Engineer: The target is [ribosomal protein bS18]-alanine N-acetyltransferase from Lactobacillales.

Target sequence: MIVTKENYEPLELAGKLYEVAEKSYLHGSPWNQKQFQEDLVNPYSQYLIWLEETKIIGFIAFHQIFDEIEVMHVVVLPAYQGGKIGYALFLQLNQQAKKAEIRQIFLEVRQSNKVARHLYEKSGFEVIGERENYYQNPVEKAILMVKKR

Starting binder: MKKELEVEIPVYPKGSPEPVWKKVSLVDGWEVEMKKGKIMVLQFRDENGKLRFKPMVVNAGKKFIEDLENGKPPRKVVAYEYTKEEFEEYLKKQ

Predicted starting complex, target first:
């Protein structure tokens, strides 16, 4: 089932999200626990959280300002990757974006992350550009993608 | 802020489905109080003197500026093409 950050105390959720992100990103979580905590109390930050019982399996973290969404994280635990959880999270995001009359959803992804890029393309995202040396550890190009509404 | 924080960003002309990549200079950044809480607005100027505006979560905007000042590639750079008057009017509608 999908829940939001309002179901949790921010400090508790920050710890859980950090653990999921640390296990799921190939190179570890881009944010530490404090960064998740600071983002969670921001009124323009939103989270779609996939639960199985009480366990967080994956999430999308995003910023929604005016008619625009910027996706900050798309995370699914490794044991559950290759299923439909990532796609289901994006379907929910798209439904919310439609209700809010969002014009554009943006994201960035490592050039080498072909699985994620394929998911995003299936979800209606298109490549609009690249940034050299954007990612670190290792250094890698970012692919900037957009979904227009 | 120092003048020559140049970056290349995708800019969407009003109503256009396709971005145009522009080399721009970051010329200002300020916080604006909105209904739900503060945002940060970054102001850019392109080579033709046109202004571009990017609203961001405050901490994301501060991080963008910090990274640019330290010579790091900015993480996210999408801006609206407005005149200052159009952007101020747009903010009032939010």
């Amino acid at each position: 089932m999908i829940v939001t950050k309002e179901n949790y105390e921010p400090l508790e959720l920050a710890g859980k999200l950090y653990e999921v992100a640390e296990k799921s990103y190939l190179h570890g979580s881009p944010w530490n626990q404090k960064q998740f905590q600071e983002d969670l109390v921001n009124p323009y930050s939103q989270y779609l959280i996939w639960l199985e019982e009480t366990k967080i399996i994956g999430f999308i973290a995003f910023h929604q300002i005016f008619d625009e969404i910027e996706v900050m994280h798309v995370v699914v635990l490794p044991a559950y990757q290759g299923g439909k959880i990532g796609y289901a999270l994006f379907l929910q995001l798209n439904q919310q974006a439609k209700k809010a009359e969002i014009r554009q959803i943006f994201l960035e992804v490592r050039q080498s992350n072909k699985v994620a890029r394929h998911l995003y393309e299936k979800s209606g995202f298109e490549v609009i550009g690249e940034r050299e040396n954007y990612y670190q550890n290792p250094v890698e190009k970012a692919i900037l993608m957009v979904k227009k509404r | 802020m120092k003048k020559e924080l140049e970056v290349e960003i995708p800019v969407y002309p009003k109503g256009s489905p396709e971005p145009v990549w522009k080399k721009v200079s970051l010329v200002d950044g300020w916080e604006v109080e909105m209904k739900k809480g503060k945002i940060m607005v970054l102001q850019f100027r392109d080579e033709n003197g046109k202004l571009r505006f990017k609203p961001m979560v405050v901490n994301a905007g501060k991080k963008f500026i910090e990274d640019l000042e330290n010579g790091k590639p900015p993480r996210k750079v999408v801006a609206y093409e407005y005149t200052k008057e159009e952007f101020e009017e747009y903010l009032k509608k939010q």

Analyst: All structures and outcomes here are computed predictions, untested by experiment.

Engineer: What does V7M+K76F do to the binder?

Analyst: It is predicted to bind better and becomes the parent, the design that further changes build on. Loop residue K76 lay against target E70, M72 and E108. F76 lies against E108, E130, R131 and L144, with a backbone hydrogen bond to E108. The ring probably suits the leucine and the carbon stems of those charged side chains. Strand residue M7 has no lasting contact, though the two changes aren't separated.

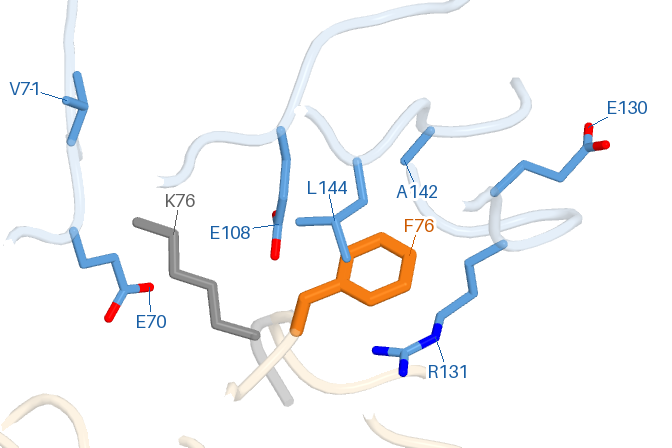
K76F near target E108, R131 and L144, with the old side chain gray, the new one orange and target residues blue. Each close-up shows one of several predicted models, with close polar atoms joined by dashes; a bond that most other predictions lack is treated as absent in the text.

Engineer: And Y90K, in the second helix?

Analyst: Predicted binding is about the same, so the parent stays. Lysine rests on target F66 as tyrosine did, suggesting that this contact needs no ring.

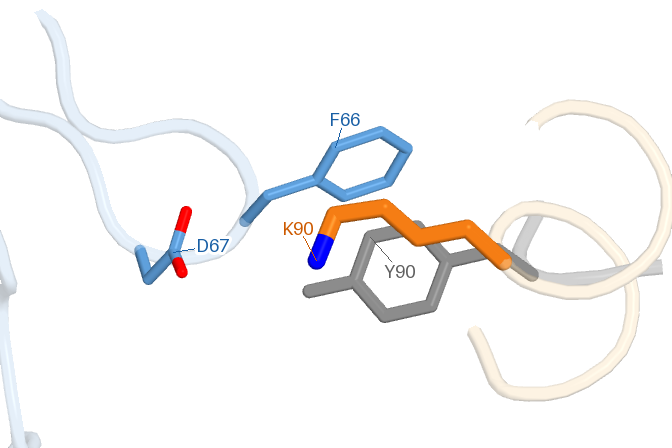
Y90K beside target F66 and D67.

Engineer: What about A60T, in the first helix?

Analyst: It makes no real predicted difference and isn't kept. Alanine grazes target H63, and threonine only brushes H63 and M72.

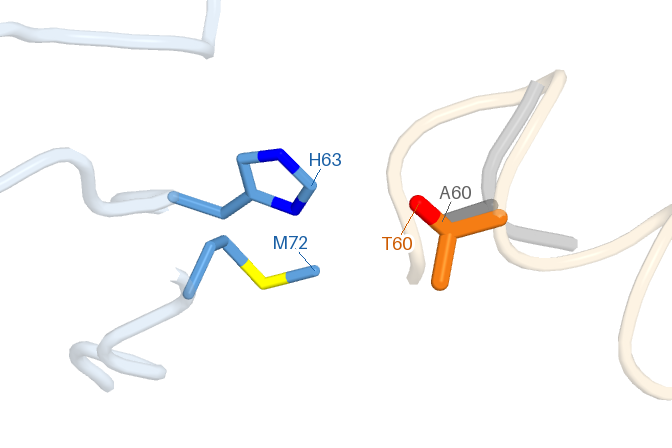
A60T with target H63 and M72.

Engineer: How does R75P+F76V+Y80L fare?

Analyst: It is a poorer predicted binder. The parent's loop residue R75 forms a salt bridge with target E70 and leans on M72, while proline meets Y134 instead. V76 keeps the backbone bond but covers less of the target, and strand residue L80 loses tyrosine's contacts with target E68 and R103. Any of these could contribute.

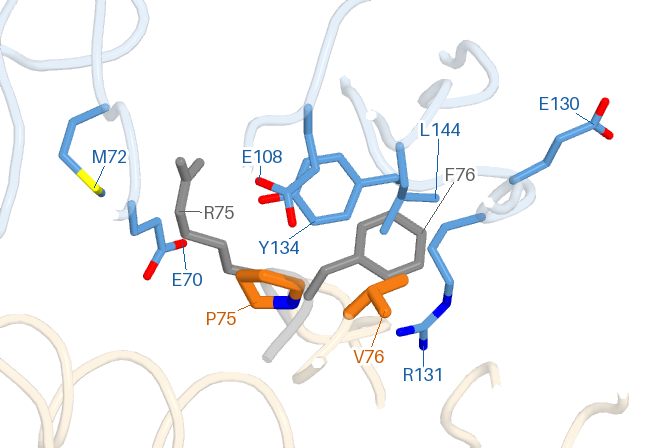
F76V and R75P among target E70, M72, E108, R131, Y134 and L144.

Engineer: What happens with K36W+I39F+P55I?

Analyst: A large predicted loss, with no reliable placement of the binder. In the parent, loop residue K36 touches target P43 and Y44, while strand residues I39 and P55 together cover target Y44, I65 and F66. Bulkier side chains may crowd this patch, but there are no trustworthy new contacts to confirm that.

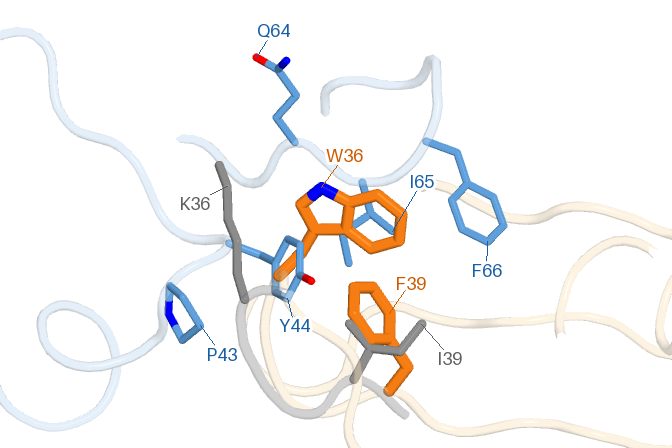
K36W and I39F laid onto the parent's pose, near target P43, Y44, I65 and F66.

Engineer: And K54Y+Y90M?

Analyst: This variant is predicted to bind worse. Strand residue K54 trades its salt bridge with target E68 for a tyrosine contact with F106, while M90 still meets target F66. Since position 90 tolerates lysine, the missing charge pair is the likelier cause.

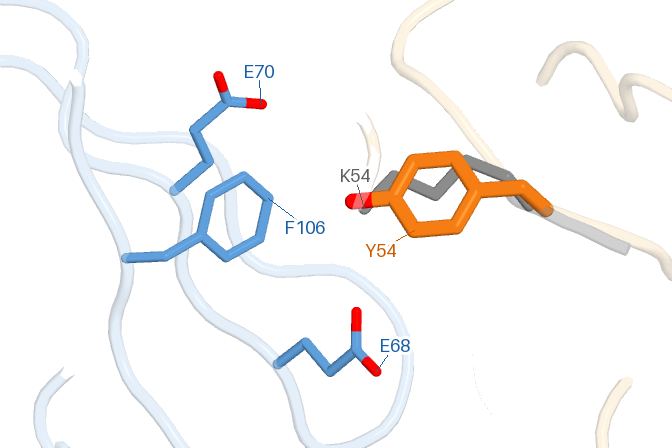
K54Y near target E68, E70 and F106.

Engineer: What does the loop change V78Y do?

Analyst: Predicted binding stays level, so valine remains. Tyrosine keeps the contact with target F106, reaches E70 and hydrogen bonds to E68. The cost of stripping water from those acids may offset the added contacts.

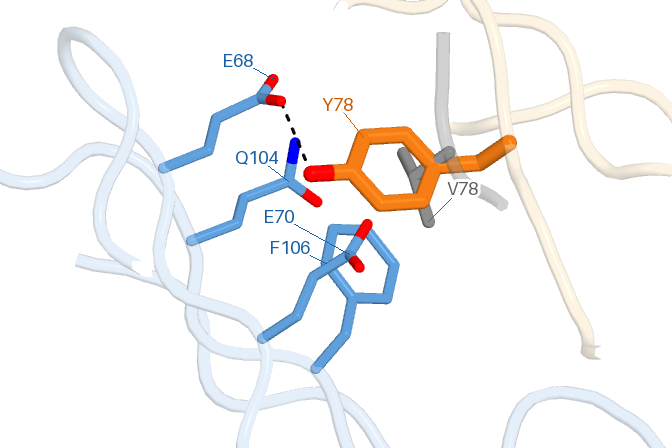
V78Y with target E68, E70 and F106.

Engineer: How about K36M+R75L+F87Q?

Analyst: It is predicted to bind far worse, and its position on the target is uncertain. Leucine cannot reproduce R75's salt bridge with target E70. The variant also replaces the second-helix ring that touches target F66 and the lysine beside target P43 and Y44, so the blame can't be assigned.

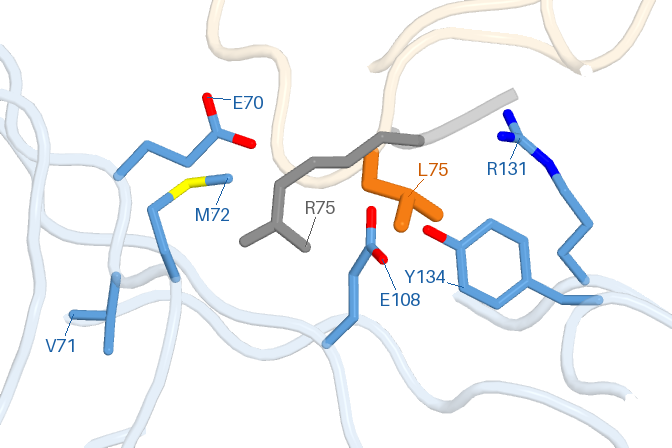
R75L laid onto the parent's pose, near target E70 and M72.

Engineer: And E8F+R75E+F87V?

Analyst: The predicted loss is large. E75 gives up the bridge to target E70 and just skims E108, plausibly repelled by both acids. Strand residue F8 loses glutamate's faint contact with target R131, while V87 still reaches target F66. The binder also shifts, and its W21 lets go of target I128, G129 and L144.

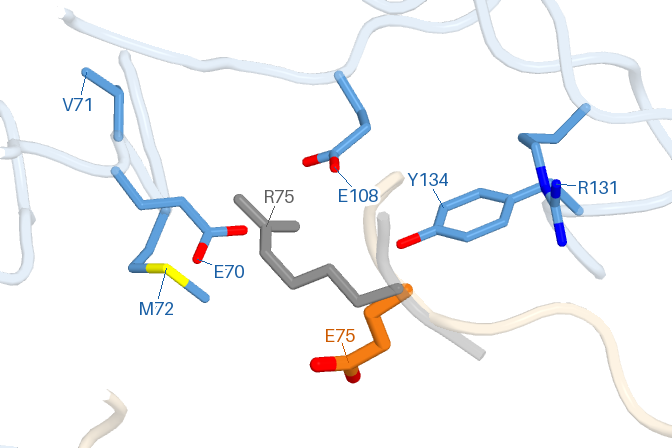
R75E near target E70, M72 and E108.

Engineer: What comes of A60R+R75P?

Analyst: A poorer predicted binder. R60 reaches much further than alanine, forming salt bridges with target E70 and E108 and touching M72. But P75 loses arginine's hold on E70 and M72, and binder P74 loses its backbone bond to target R131. A positive charge supplied from elsewhere apparently doesn't make up for altering this loop.

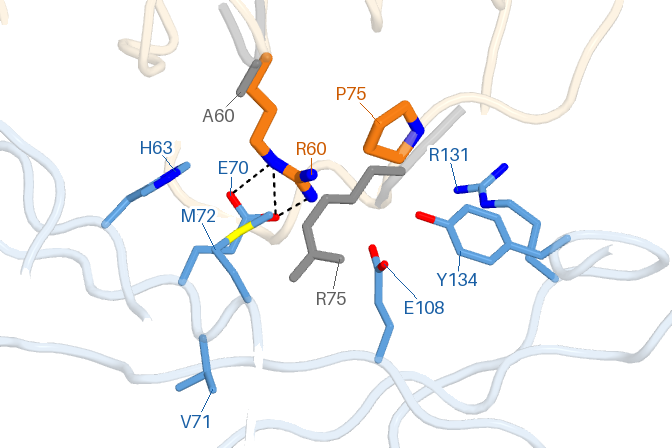
R75P and A60R around target E70, M72, E108 and R131.

Engineer: What about I39Y+K54G+F76V?

Analyst: It is a far poorer predicted binder, with no dependable bound arrangement. Glycine removes the charge that paired with target E68, valine shrinks the side chain beside target R131 and L144, and tyrosine adds bulk by target Y44 and I65. Their separate effects are unknown.

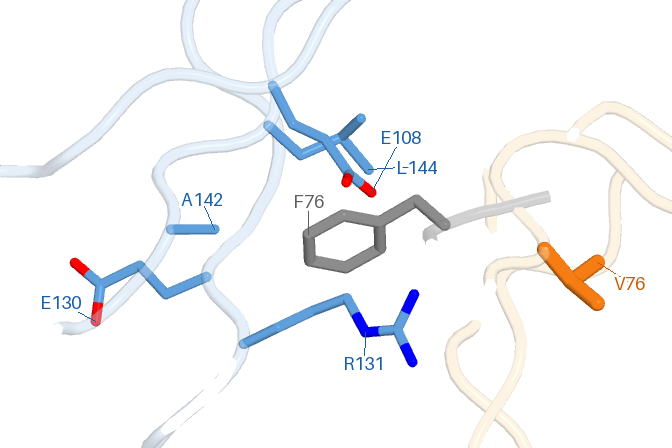
F76V laid onto the parent's pose, near target E108, R131 and L144.

Engineer: And R75P alone?

Analyst: That is a predicted loss. Proline makes a backbone hydrogen bond to target R131 but forfeits the E70 salt bridge and the M72 contact. New contacts from binder Y82 to target F66 and D67 don't compensate. This isolates position 75 and suggests that arginine's charge and reach matter.

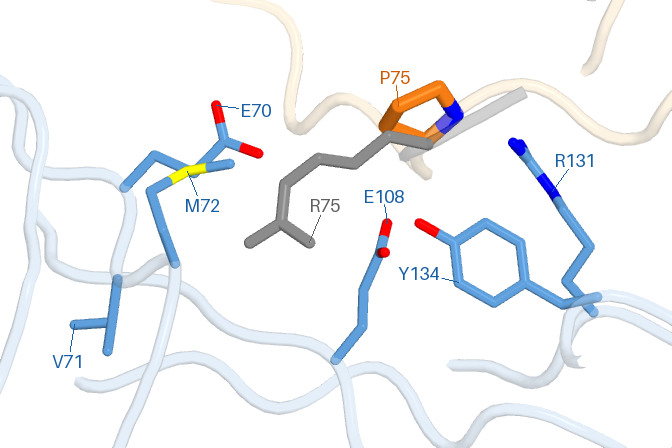
R75P with target E70, M72 and R131.

Engineer: How does E8Q+K38R+R75A compare with the parent?

Analyst: It is predicted to bind worse. Strand positions 8 and 38 remain at the fringe, near target R131 and Y44 respectively. A75 loses the contacts with target E70 and M72, only grazing E108 and Y134. That fits the idea that losing arginine hurts even without proline's rigidity, though other changes accompany it.

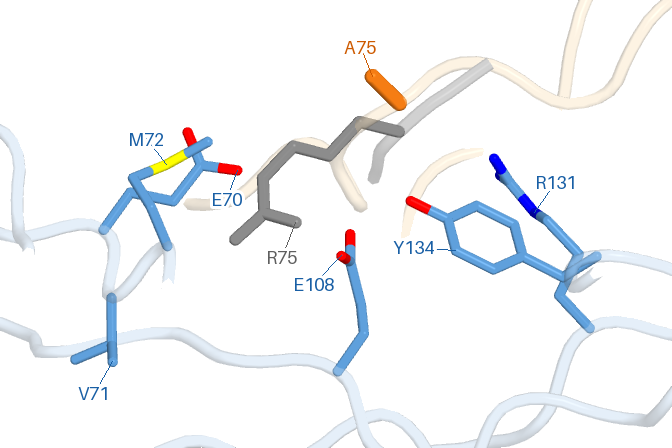
R75A near target E70, M72, E108 and Y134.

Engineer: What does Y80K do?

Analyst: It gives a predicted gain and becomes the parent. Tyrosine lay against target E68 and R103, whereas lysine forms salt bridges with D67 and E68. A flexible, positive side chain seems a better match for these adjacent acids than a ring.

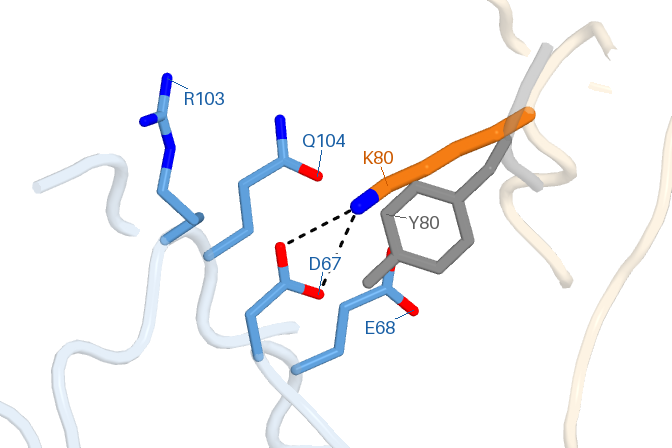
Y80K beside target D67, E68, R103 and Q104.

Engineer: And A60N+F76S+Y90K?

Analyst: This one is predicted to bind much worse. S76 hydrogen bonds to target E108 and R131 but lacks the ring's packing against E130 and R131. N60 loses alanine's light touch on target H63, K90 stays on target F66, and binder K54 loses a bridge to target E70. Earlier single changes at 60 and 90 were neutral, which points toward the missing ring without proving it.

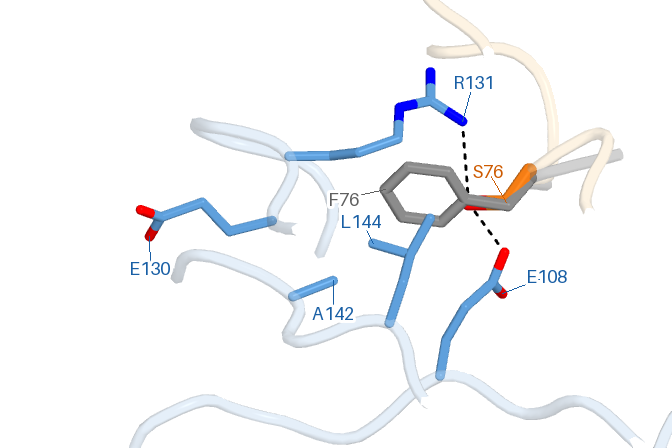
F76S among target E108, E130, R131 and L144.

Engineer: What about P17E+R52Y+N59P?

Analyst: It is a better predicted binder and the new parent, though the changed residues' own contacts don't explain why. Loop position 17 still only brushes target K148, strand position 52 stays out of lasting contact, and first-helix position 59 moves from grazing target E38 to grazing N42. The benefit may be indirect: binder E18 gains a salt bridge with target K148, and binder Y12 moves from K148 to target F106.

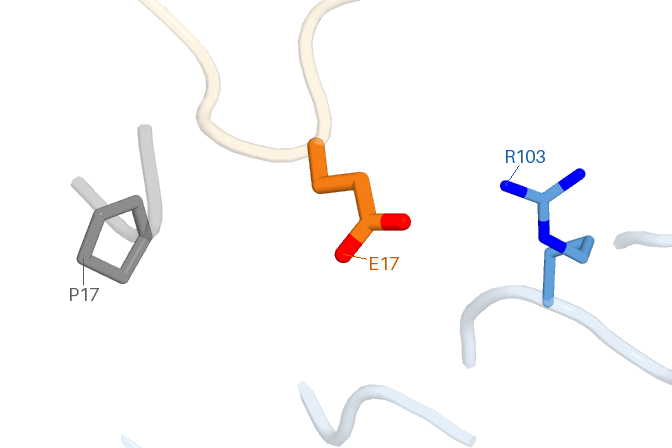
P17E near target R103, with the old binder laid onto the new pose.

Engineer: How does E18D+G37F fare?

Analyst: It comes out as a predicted loss. Loop residue D18 keeps the bridge to target K148. Strand residue G37 had a backbone hydrogen bond to target Y44, whereas F37 presses against P43, Y44 and I65, and binder K36 loses its packing there. The ring may displace a useful neighbour, although the shorter acid could also contribute.

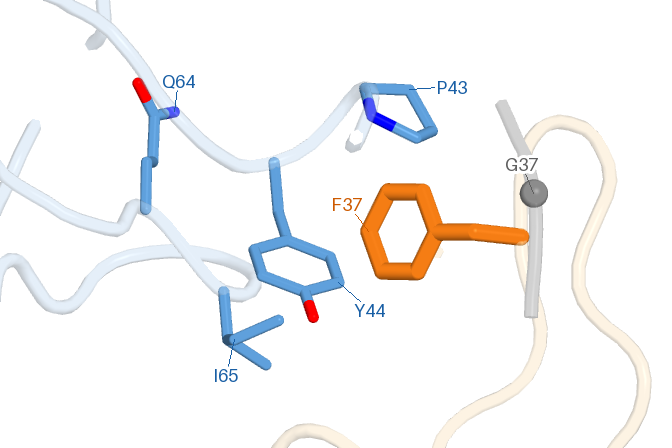
G37F beside target P43, Y44 and I65.

Engineer: Which design is best overall?

Analyst: The one carrying V7M+K76F, Y80K and P17E+R52Y+N59P. It is predicted to bind far better than the start, with a confidently modelled interface.

Final binder: MKKELEMEIPVYPKGSEEPVWKKVSLVDGWEVEMKKGKIMVLQFRDENGKLYFKPMVVPAGKKFIEDLENGKPPRFVVAKEYTKEEFEEYLKKQ

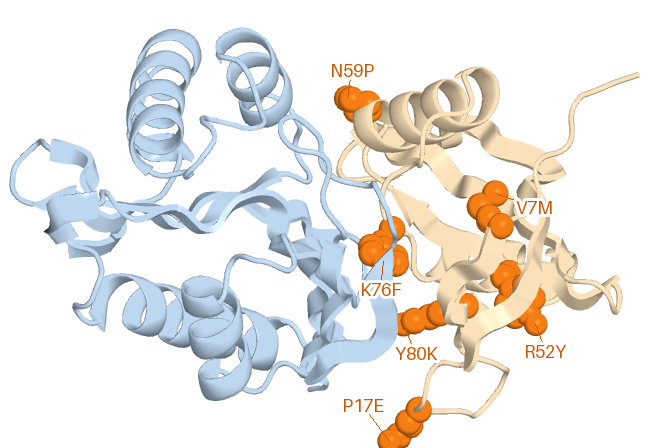
The final complex, with the target pale blue, the binder pale orange and side chains that differ from the start as orange spheres.

Engineer: So what does this target want from a binder?

Analyst: The predictions favor long, positive side chains facing target D67, E68 and E70, supplied by binder K54, R75 and K80. Single changes support 75 and 80 most directly. They also favor phenylalanine at binder 76, against target E108, E130, R131 and L144, though that evidence comes from combined changes.

Around these, binder M34, I39 and P55 give nonpolar cover to the target's Y44, I65 and F66 patch, with binder K36 and G37 hydrogen bonding at its edge. Binder W21 holds target I128 and G129, and an acid at binder 18 pairs with target K148. Binder positions 60, 78 and 90 tolerate the single changes tried, without predicted benefit.

The predictions argue against removing or reversing the positive charges, shrinking F76, or adding bulk around binder positions 36 to 39. Extra contacts alone don't ensure a predicted gain, especially when they come at the cost of existing ones.